Designing a minibinder for a bacterial plasmid stabilization protein

This site on a bacterial plasmid stabilization protein poses a mixed chemical problem. Greasy side chains lie among charged and polar ones, across strands, helices and loops, and a binder must cover the former without stranding the latter away from water. Every structure and binding effect described here is a prediction, not a measurement.

Target sequence: MYKVVLTKQAENFFNLVMKSQPQMGLRISKVIDLLSEEPQCGVPLHGELKGLYKYRVGTYRIIYQISHSKLIITVIDK

Starting binder, 92 residues: SPEEEALVAAIIRQRGNILNISVEIADENGKTSTAEGDVNISSEALIDRSLDRLMRRVRKKLRLLRLLGLARYIYRLLRALVQDIIKDDAEQ

Modelled complex:
Amino acid sequence: MYKVVLTKQAENFFNLVMKSQPQMGLRISKVIDLLSEEPQCGVPLHGELKGLYKYRVGTYRIIYQISHSKLIITVIDK
Amino acid sequence: SPEEEALVAAIIRQRGNILNISVEIADENGKTSTAEGDVNISSEALIDRSLDRLMRRVRKKLRLLRLLGLARYIYRLLRALVQDIIKDDAEQ
């Protein structure tokens, strides 16, 4: 099981999504749990983002890293 | 090294051709700083100019945190994320 690390800003944003769009918030939460167990489910990025992955959830995208150092970046498409 | 222990996150909200990007940088001691800006993806020239403007703000925050070594990494990260968003838009 991999450790998912969110920055304070990312956690605050997920809390806001959970409040405003509870069904979307739940879907994102389930994907984060899935990625903690099977991080290779996302699409690998390339070029300067080599080593990062993308997983789409509706209009949201989760960008994450599989490594000893963890970097979680949330891309939001509205 | 301080750069290896730092955390970087970006929150991007898309409104048409405008990406509102917020970059959070947290040093190894938990001290944080945030830089925000809009990137206009209507053309490569606009991407270059608006991303350069955002990066000037990011570098100011990195300087305050003594993490200027991350500037090149963050620029490459943001540019690649912008290009990925453009690719997704084109594929619909």

The starting binder meets the target with its first two strands and its second helix. Each step edits the parent, the best design so far, and only an improvement replaces it. Residues belong to the binder unless marked as the target's.

Problem 1. State how A9S, E24H and A80G together alter the interaction with the target.

Solution. The predicted interaction is greatly enhanced, and this becomes the parent. On the first strand, S9 keeps alanine's contact with target T7 and adds hydrogen bonds to target T7 and Q9. On the second, H24 gives up glutamate's hydrogen bonds but still lies against target Q9. In the second helix, G80 only grazes target L49, where alanine rested. The serine hydroxyl plausibly suits its polar neighbours, but the edits share the credit.

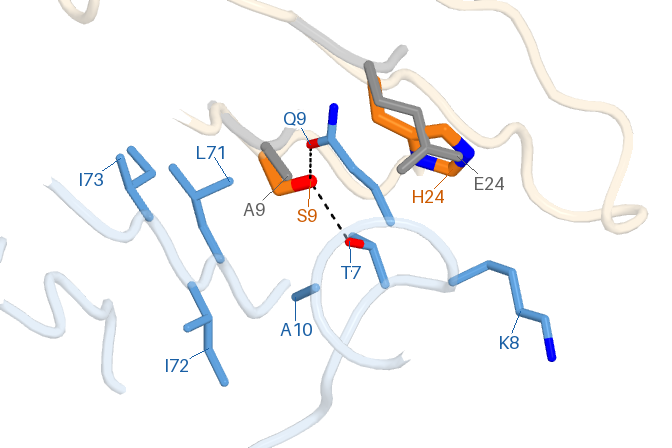
A9S and E24H near target T7, K8 and Q9, with old side chains gray, new ones orange and target residues blue. These views use one predicted model apiece and draw its polar contacts as dashes; only those that persist from model to model count as bonds in the text.

Problem 2. Would V8K with S9A be a step backward?

Solution. Yes, predicted binding worsens sharply, and the parent stays. No reliable pose emerges. V8, on the first strand, lay against target L71, a poor neighbour for a charge, and alanine cannot make the side-chain hydrogen bonds of S9. Either could matter.

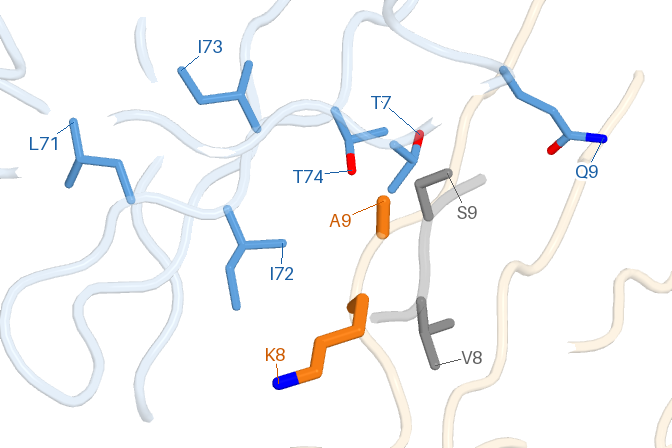
S9A and V8K near target T7, Q9 and L71.

Problem 3. Statement: V8M with D84E would impair recognition of the target. True?

Solution. Not true; recognition is expected to improve, and both edits are carried forward. M8 trades valine's contact with target L71 for a light touch on target T7 and I72. In the second helix, E84 keeps the salt bridge to target K54, and its extra methylene lets it reach target L49 too.

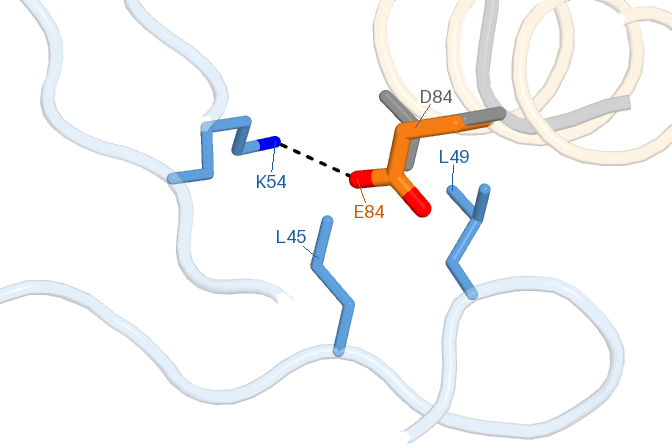
D84E beside target L45, L49 and K54.

Problem 4. I'm tempted to drop E84D from the panel. Would that mean missing a better binder?

Solution. No, drop it; predicted binding declines steeply. Aspartate still pairs with target K54 but loses target L49. This isolated reversal suggests that length matters as well as charge, and that E84 drives the previous gain.

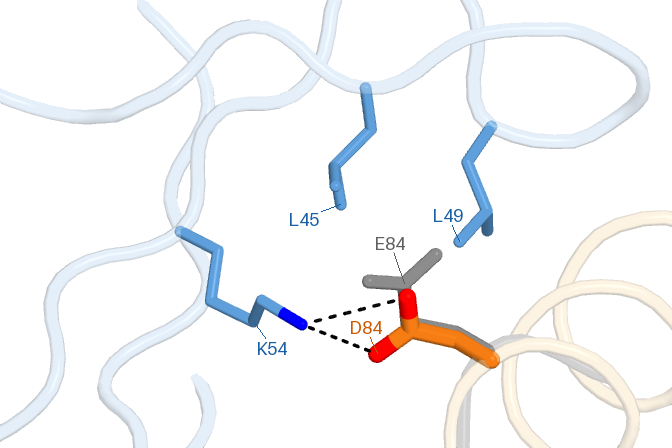
E84D beside target L45, L49 and K54.

Problem 5. Does the variant with S9Y, R13M and H24Y outperform the parent at binding?

Solution. No, it is predicted to underperform badly and is discarded. Its placement is uncertain. In the parent, S9 and H24 both meet target T7 and Q9, and first-strand R13 leans on target F13. Two tyrosines may crowd one small polar patch, though the methionine cannot be cleared.

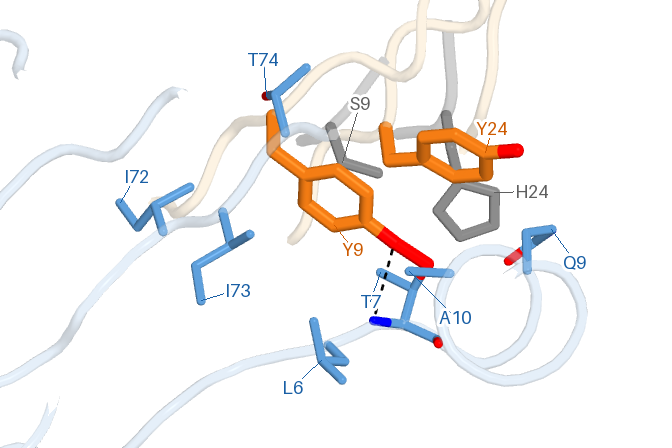
S9Y and H24Y near target T7 and Q9.

Problem 6. State how E4R, A10E and L81V alter the interaction.

Solution. The modelled interaction is greatly diminished, so none is kept. There is no dependable pose. E4, in a loop, only brushed target K70, but A10 paired backbone to backbone with target V75, and helical L81 covered target L49 and I63. A charge in the strand pairing or a shorter side chain on that greasy patch could each be costly.

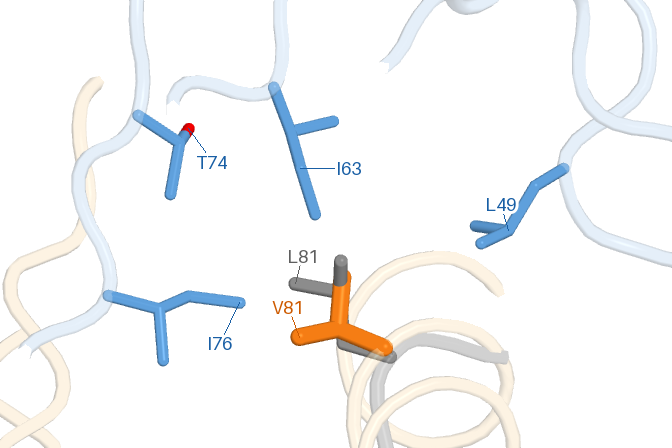
L81V near target L49, I63, T74 and I76.

Problem 7. Would I12Q, L77M and D88P together be a step backward?

Solution. Yes, predicted binding is much worse, and the parent stands. No trustworthy complex forms. First-strand I12 paired with the backbone of target V75 and D77 and rested on target I76. In the second helix, L77 skimmed target L49 and L52, while D88 formed salt bridges with target K54, R61 and K78. Proline removes that charge and disrupts helices, making it one likely culprit.

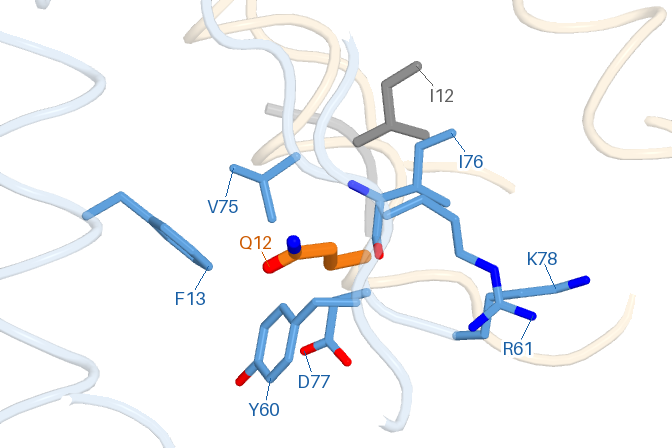
I12Q, laid onto the earlier design's pose, near target V75, I76 and D77.

Problem 8. Statement: I12Y, Q14N and S22M would impair recognition. True?

Solution. True, recognition is expected to suffer severely, and the edits are dropped. The pose is unresolved. Like I12, Q14 paired with the backbone of target D77, and it also lay against target K78. Second-strand S22 hydrogen-bonded to target Q9. Methionine lacks serine's hydroxyl and tyrosine may crowd the paired strands, but the causes cannot be separated.

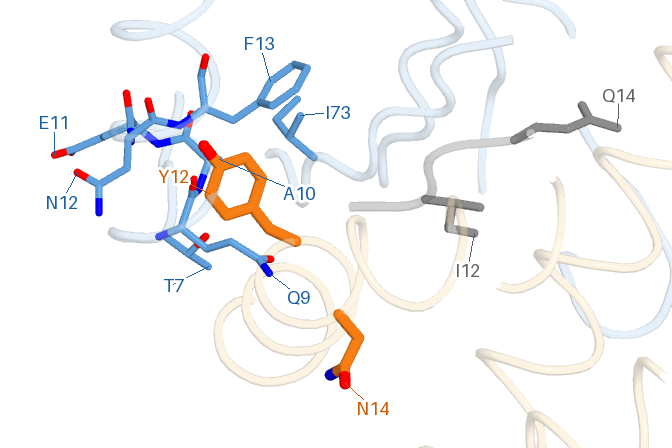
I12Y and Q14N, laid onto the earlier design's pose, with target Q9, F13 and I73 among the residues drawn.

Problem 9. I'm tempted to drop A26E. Would that mean missing a better binder?

Solution. Yes, keep it; it is predicted to bind better and becomes the parent. Alanine at this second-strand position made no lasting contact. Glutamate reaches target T7 and hydrogen-bonds to the backbone of target K8, which probably explains the gain.

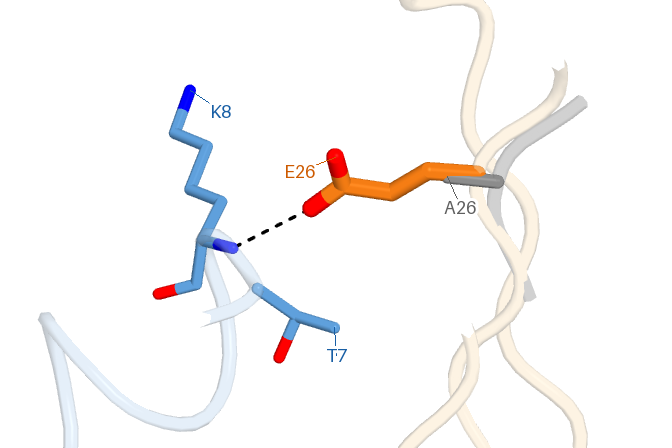
A26E beside target T7 and K8.

Problem 10. Does the variant with L7A, E26Q and D89E outperform the parent?

Solution. No, its computed binding falls far short, and it is set aside. No credible pose shows what survives. The edits shrink first-strand L7, which covered target V5, neutralize E26, and lengthen helical D89, which paired with target K78. Lost hydrophobic cover is one possible cause.

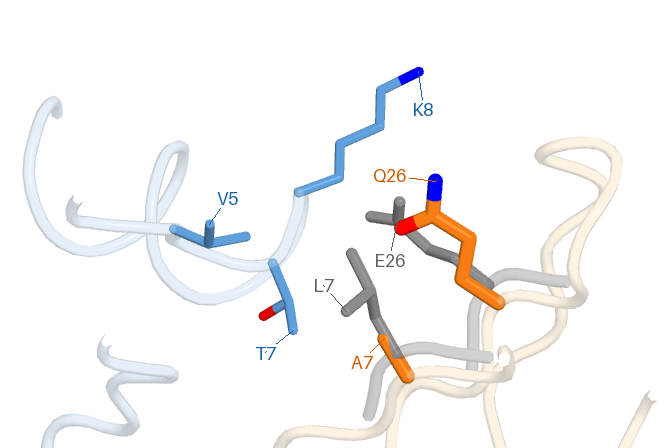
E26Q and L7A near target V5, T7 and K8.

Problem 11. State how L7E alters the interaction.

Solution. The predicted interaction is strongly diminished, so L7 stays. Glutamate leaves target V5 and finds no stable partner. A10 exchanges its pairing with target V75 for a hydrogen bond to target Q9, and H24 and E26 slip off target T7. Leucine's nonpolar contact apparently helps hold the strands in place.

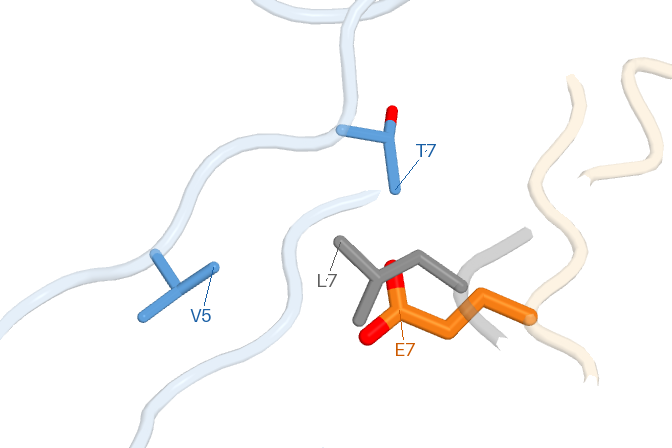
L7E near target V5 and T7.

Problem 12. Would H24E with D48E be a step backward?

Solution. Yes, predicted binding worsens, and the parent remains. Position 48, in the first helix, has no lasting target contact either way. E24 hydrogen-bonds to target T7 and the backbone of target K8 and Q9, but E26 loses its hold on target T7 and K8. Despite some new contacts elsewhere, the neighbouring glutamates may be competing for one spot.

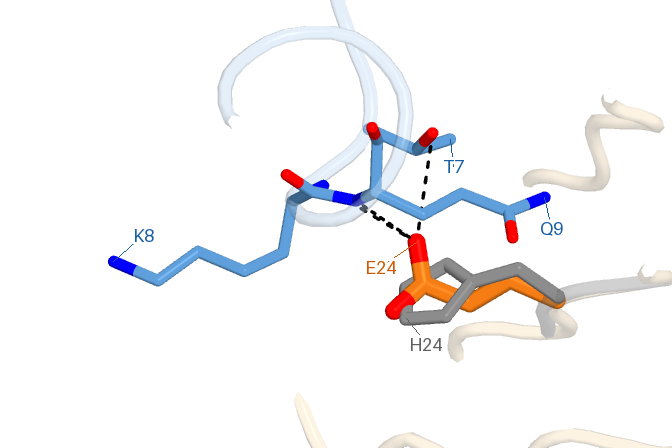
H24E beside target T7, K8 and Q9.

Problem 13. Statement: L7V, G80F and D88Q would impair recognition. True?

Solution. True, modelled recognition is heavily impaired, and none is retained. V7 shifts from target V5 to target T7 and K70, F80 presses against target L45 and L49, and Q88 swaps the salt bridges for a hydrogen bond to target R61. Strand pairing weakens at A10 and I12, which may outweigh the added hydrophobic contact.

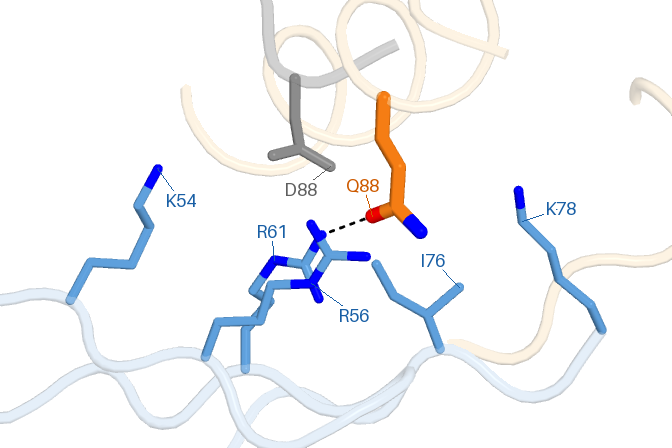
D88Q near target K54, R61 and K78.

Problem 14. I'm tempted to drop R76D with L77N. Would that mean missing a better binder?

Solution. No, drop them; expected binding declines sharply. R76, in the second helix, formed a salt bridge with target E48, where aspartate now sets like charges together. N77 puts a polar amide against target L49. Both look like chemical mismatches, and strand pairing again loosens at A10 and I12.

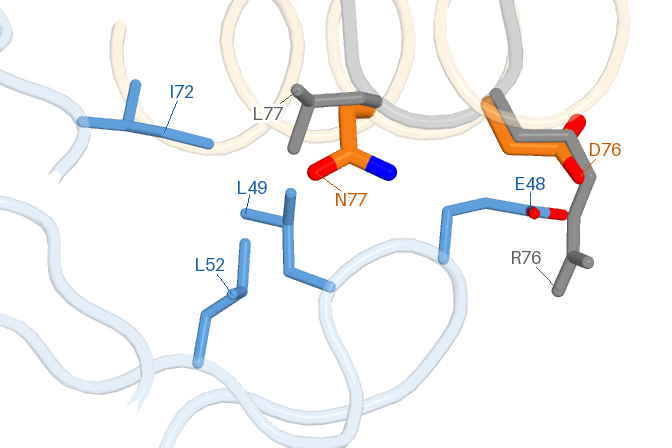
L77N and R76D near target E48, L49 and L52.

Problem 15. Does the variant with R13G and D88A outperform the parent?

Solution. No, it is predicted to underperform and is not kept. G13 leaves target F13, A88 can form no salt bridges, and Q14 loses its side-on contact with target K78. Both removed side chains had useful-looking partners, so the blame is unassigned.

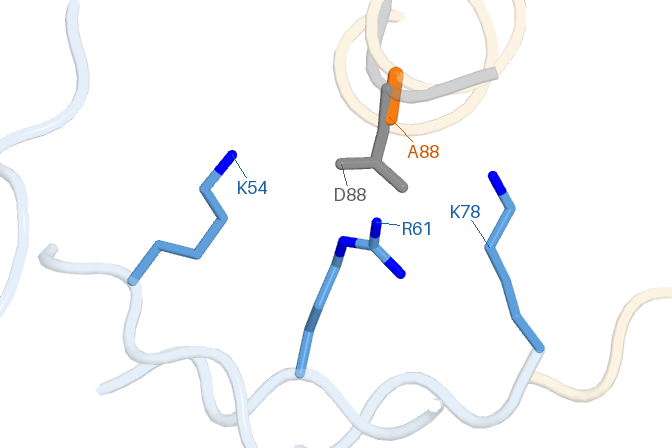
D88A near target K54, R61 and K78.

Problem 16. State how I85L alters the interaction.

Solution. The computed interaction is diminished, so I85 stays. In the second helix, leucine keeps isoleucine's contact with target I76 and adds target K78. The contacts do not explain the loss.

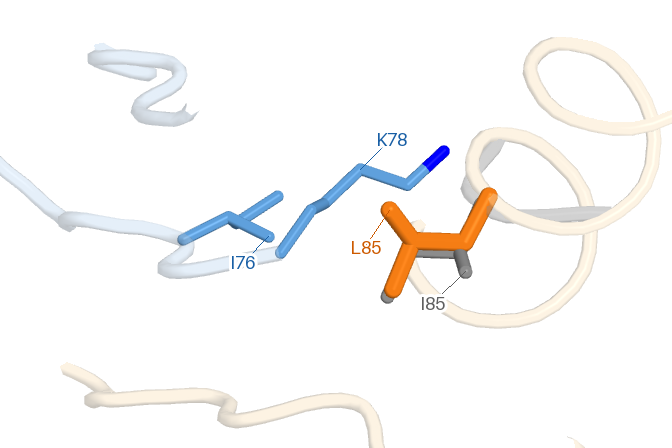
I85L beside target I76 and K78.

Problem 17. Would D88E be a step backward?

Solution. No, the prediction is more like standing still, and D88 remains. Glutamate keeps the salt bridges to target K54, R61 and K78. These long, flexible partners seem to accommodate either acid.

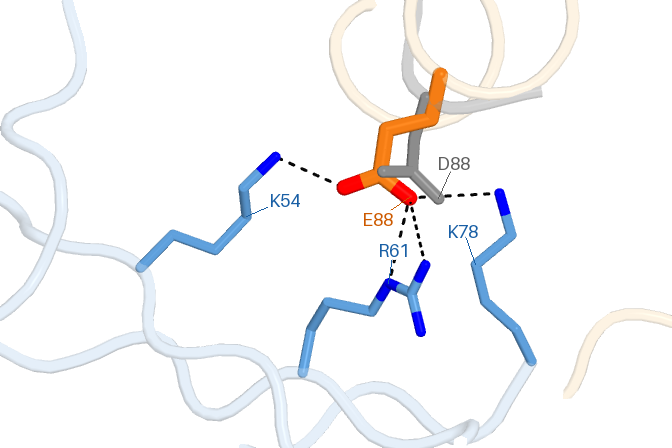
D88E beside target K54, R61 and K78.

Problem 18. Statement: I12L, E26Q and E84F would impair recognition. True?

Solution. True, predicted recognition is greatly impaired, and the parent holds. L12 loses the backbone pairing with target V75 and D77. Q26 keeps its hydrogen bond to target K8 but leaves target T7. F84 spreads over target L45, L49, K54 and I63, yet neither it nor D88 now forms a salt bridge with target K54. The extra contact apparently cannot repay these losses.

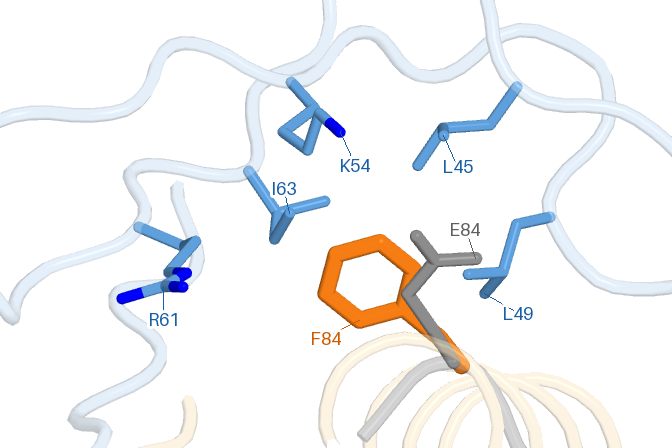
E84F near target L45, L49, K54 and I63.

Problem 19. I'm tempted to drop Q14E with I85N. Would that mean missing a better binder?

Solution. No, it is predicted to bind about the same, so the parent stays. E14 keeps its backbone pairing with target D77 and gains a salt bridge to target K78, while N85 only brushes target I76 and K78. A gain and a loss may cancel, or both may matter little.

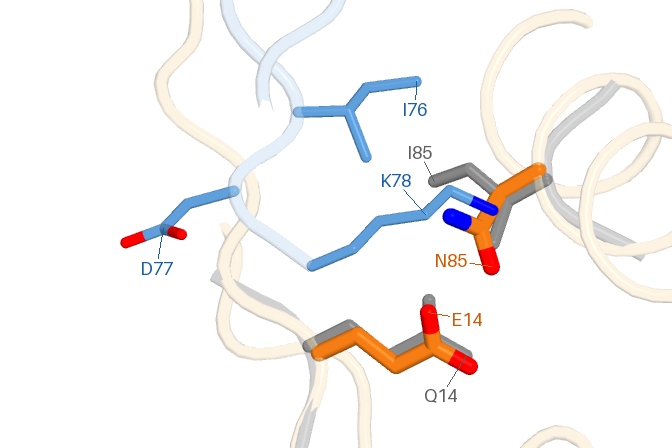
Q14E and I85N near target I76, D77 and K78.

The best design comes from step 9 and carries V8M, A9S, E24H, A26E, A80G and D84E. It is predicted to bind far better than the start, with a confidently modelled interface.

Final binder: SPEEEALMSAIIRQRGNILNISVHIEDENGKTSTAEGDVNISSEALIDRSLDRLMRRVRKKLRLLRLLGLARYIYRLLRGLVQEIIKDDAEQ

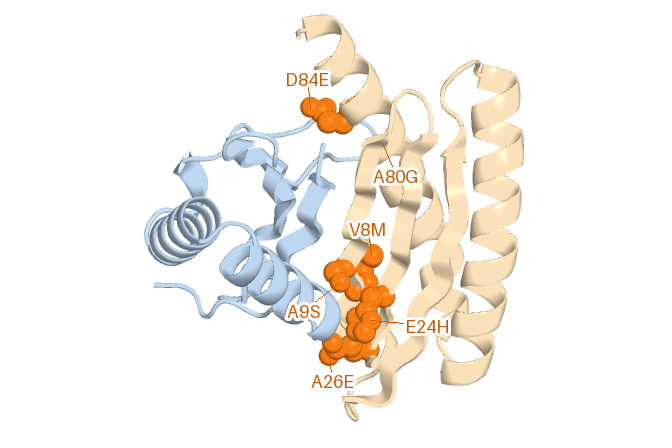
The final complex, with the target pale blue, the binder pale orange and side chains that differ from the start as orange spheres.

For this target, the predictions favor a first strand whose A10, I12 and Q14 pair with the backbone of target V75 and D77, with hydrophobic L7 on target V5 and I11 against target F13. The polar patch at target T7, K8 and Q9 suits S9, S22, H24 and E26. Along the second helix, they favor L81 on target L49 and I63, I85 on target I76, basic R76 opposite target E48, glutamate at 84 to reach both target L49 and K54, either acid at 88, and D89 by target K78.

Single edits argue against glutamate at 7, aspartate at 84 and leucine at 85. Combined edits suggest, less firmly, avoiding bulky aromatics at 9 and 24, a second acid at 24, an acid at 76, loss of charge at 88, and any extra contact gained at the expense of strand pairing.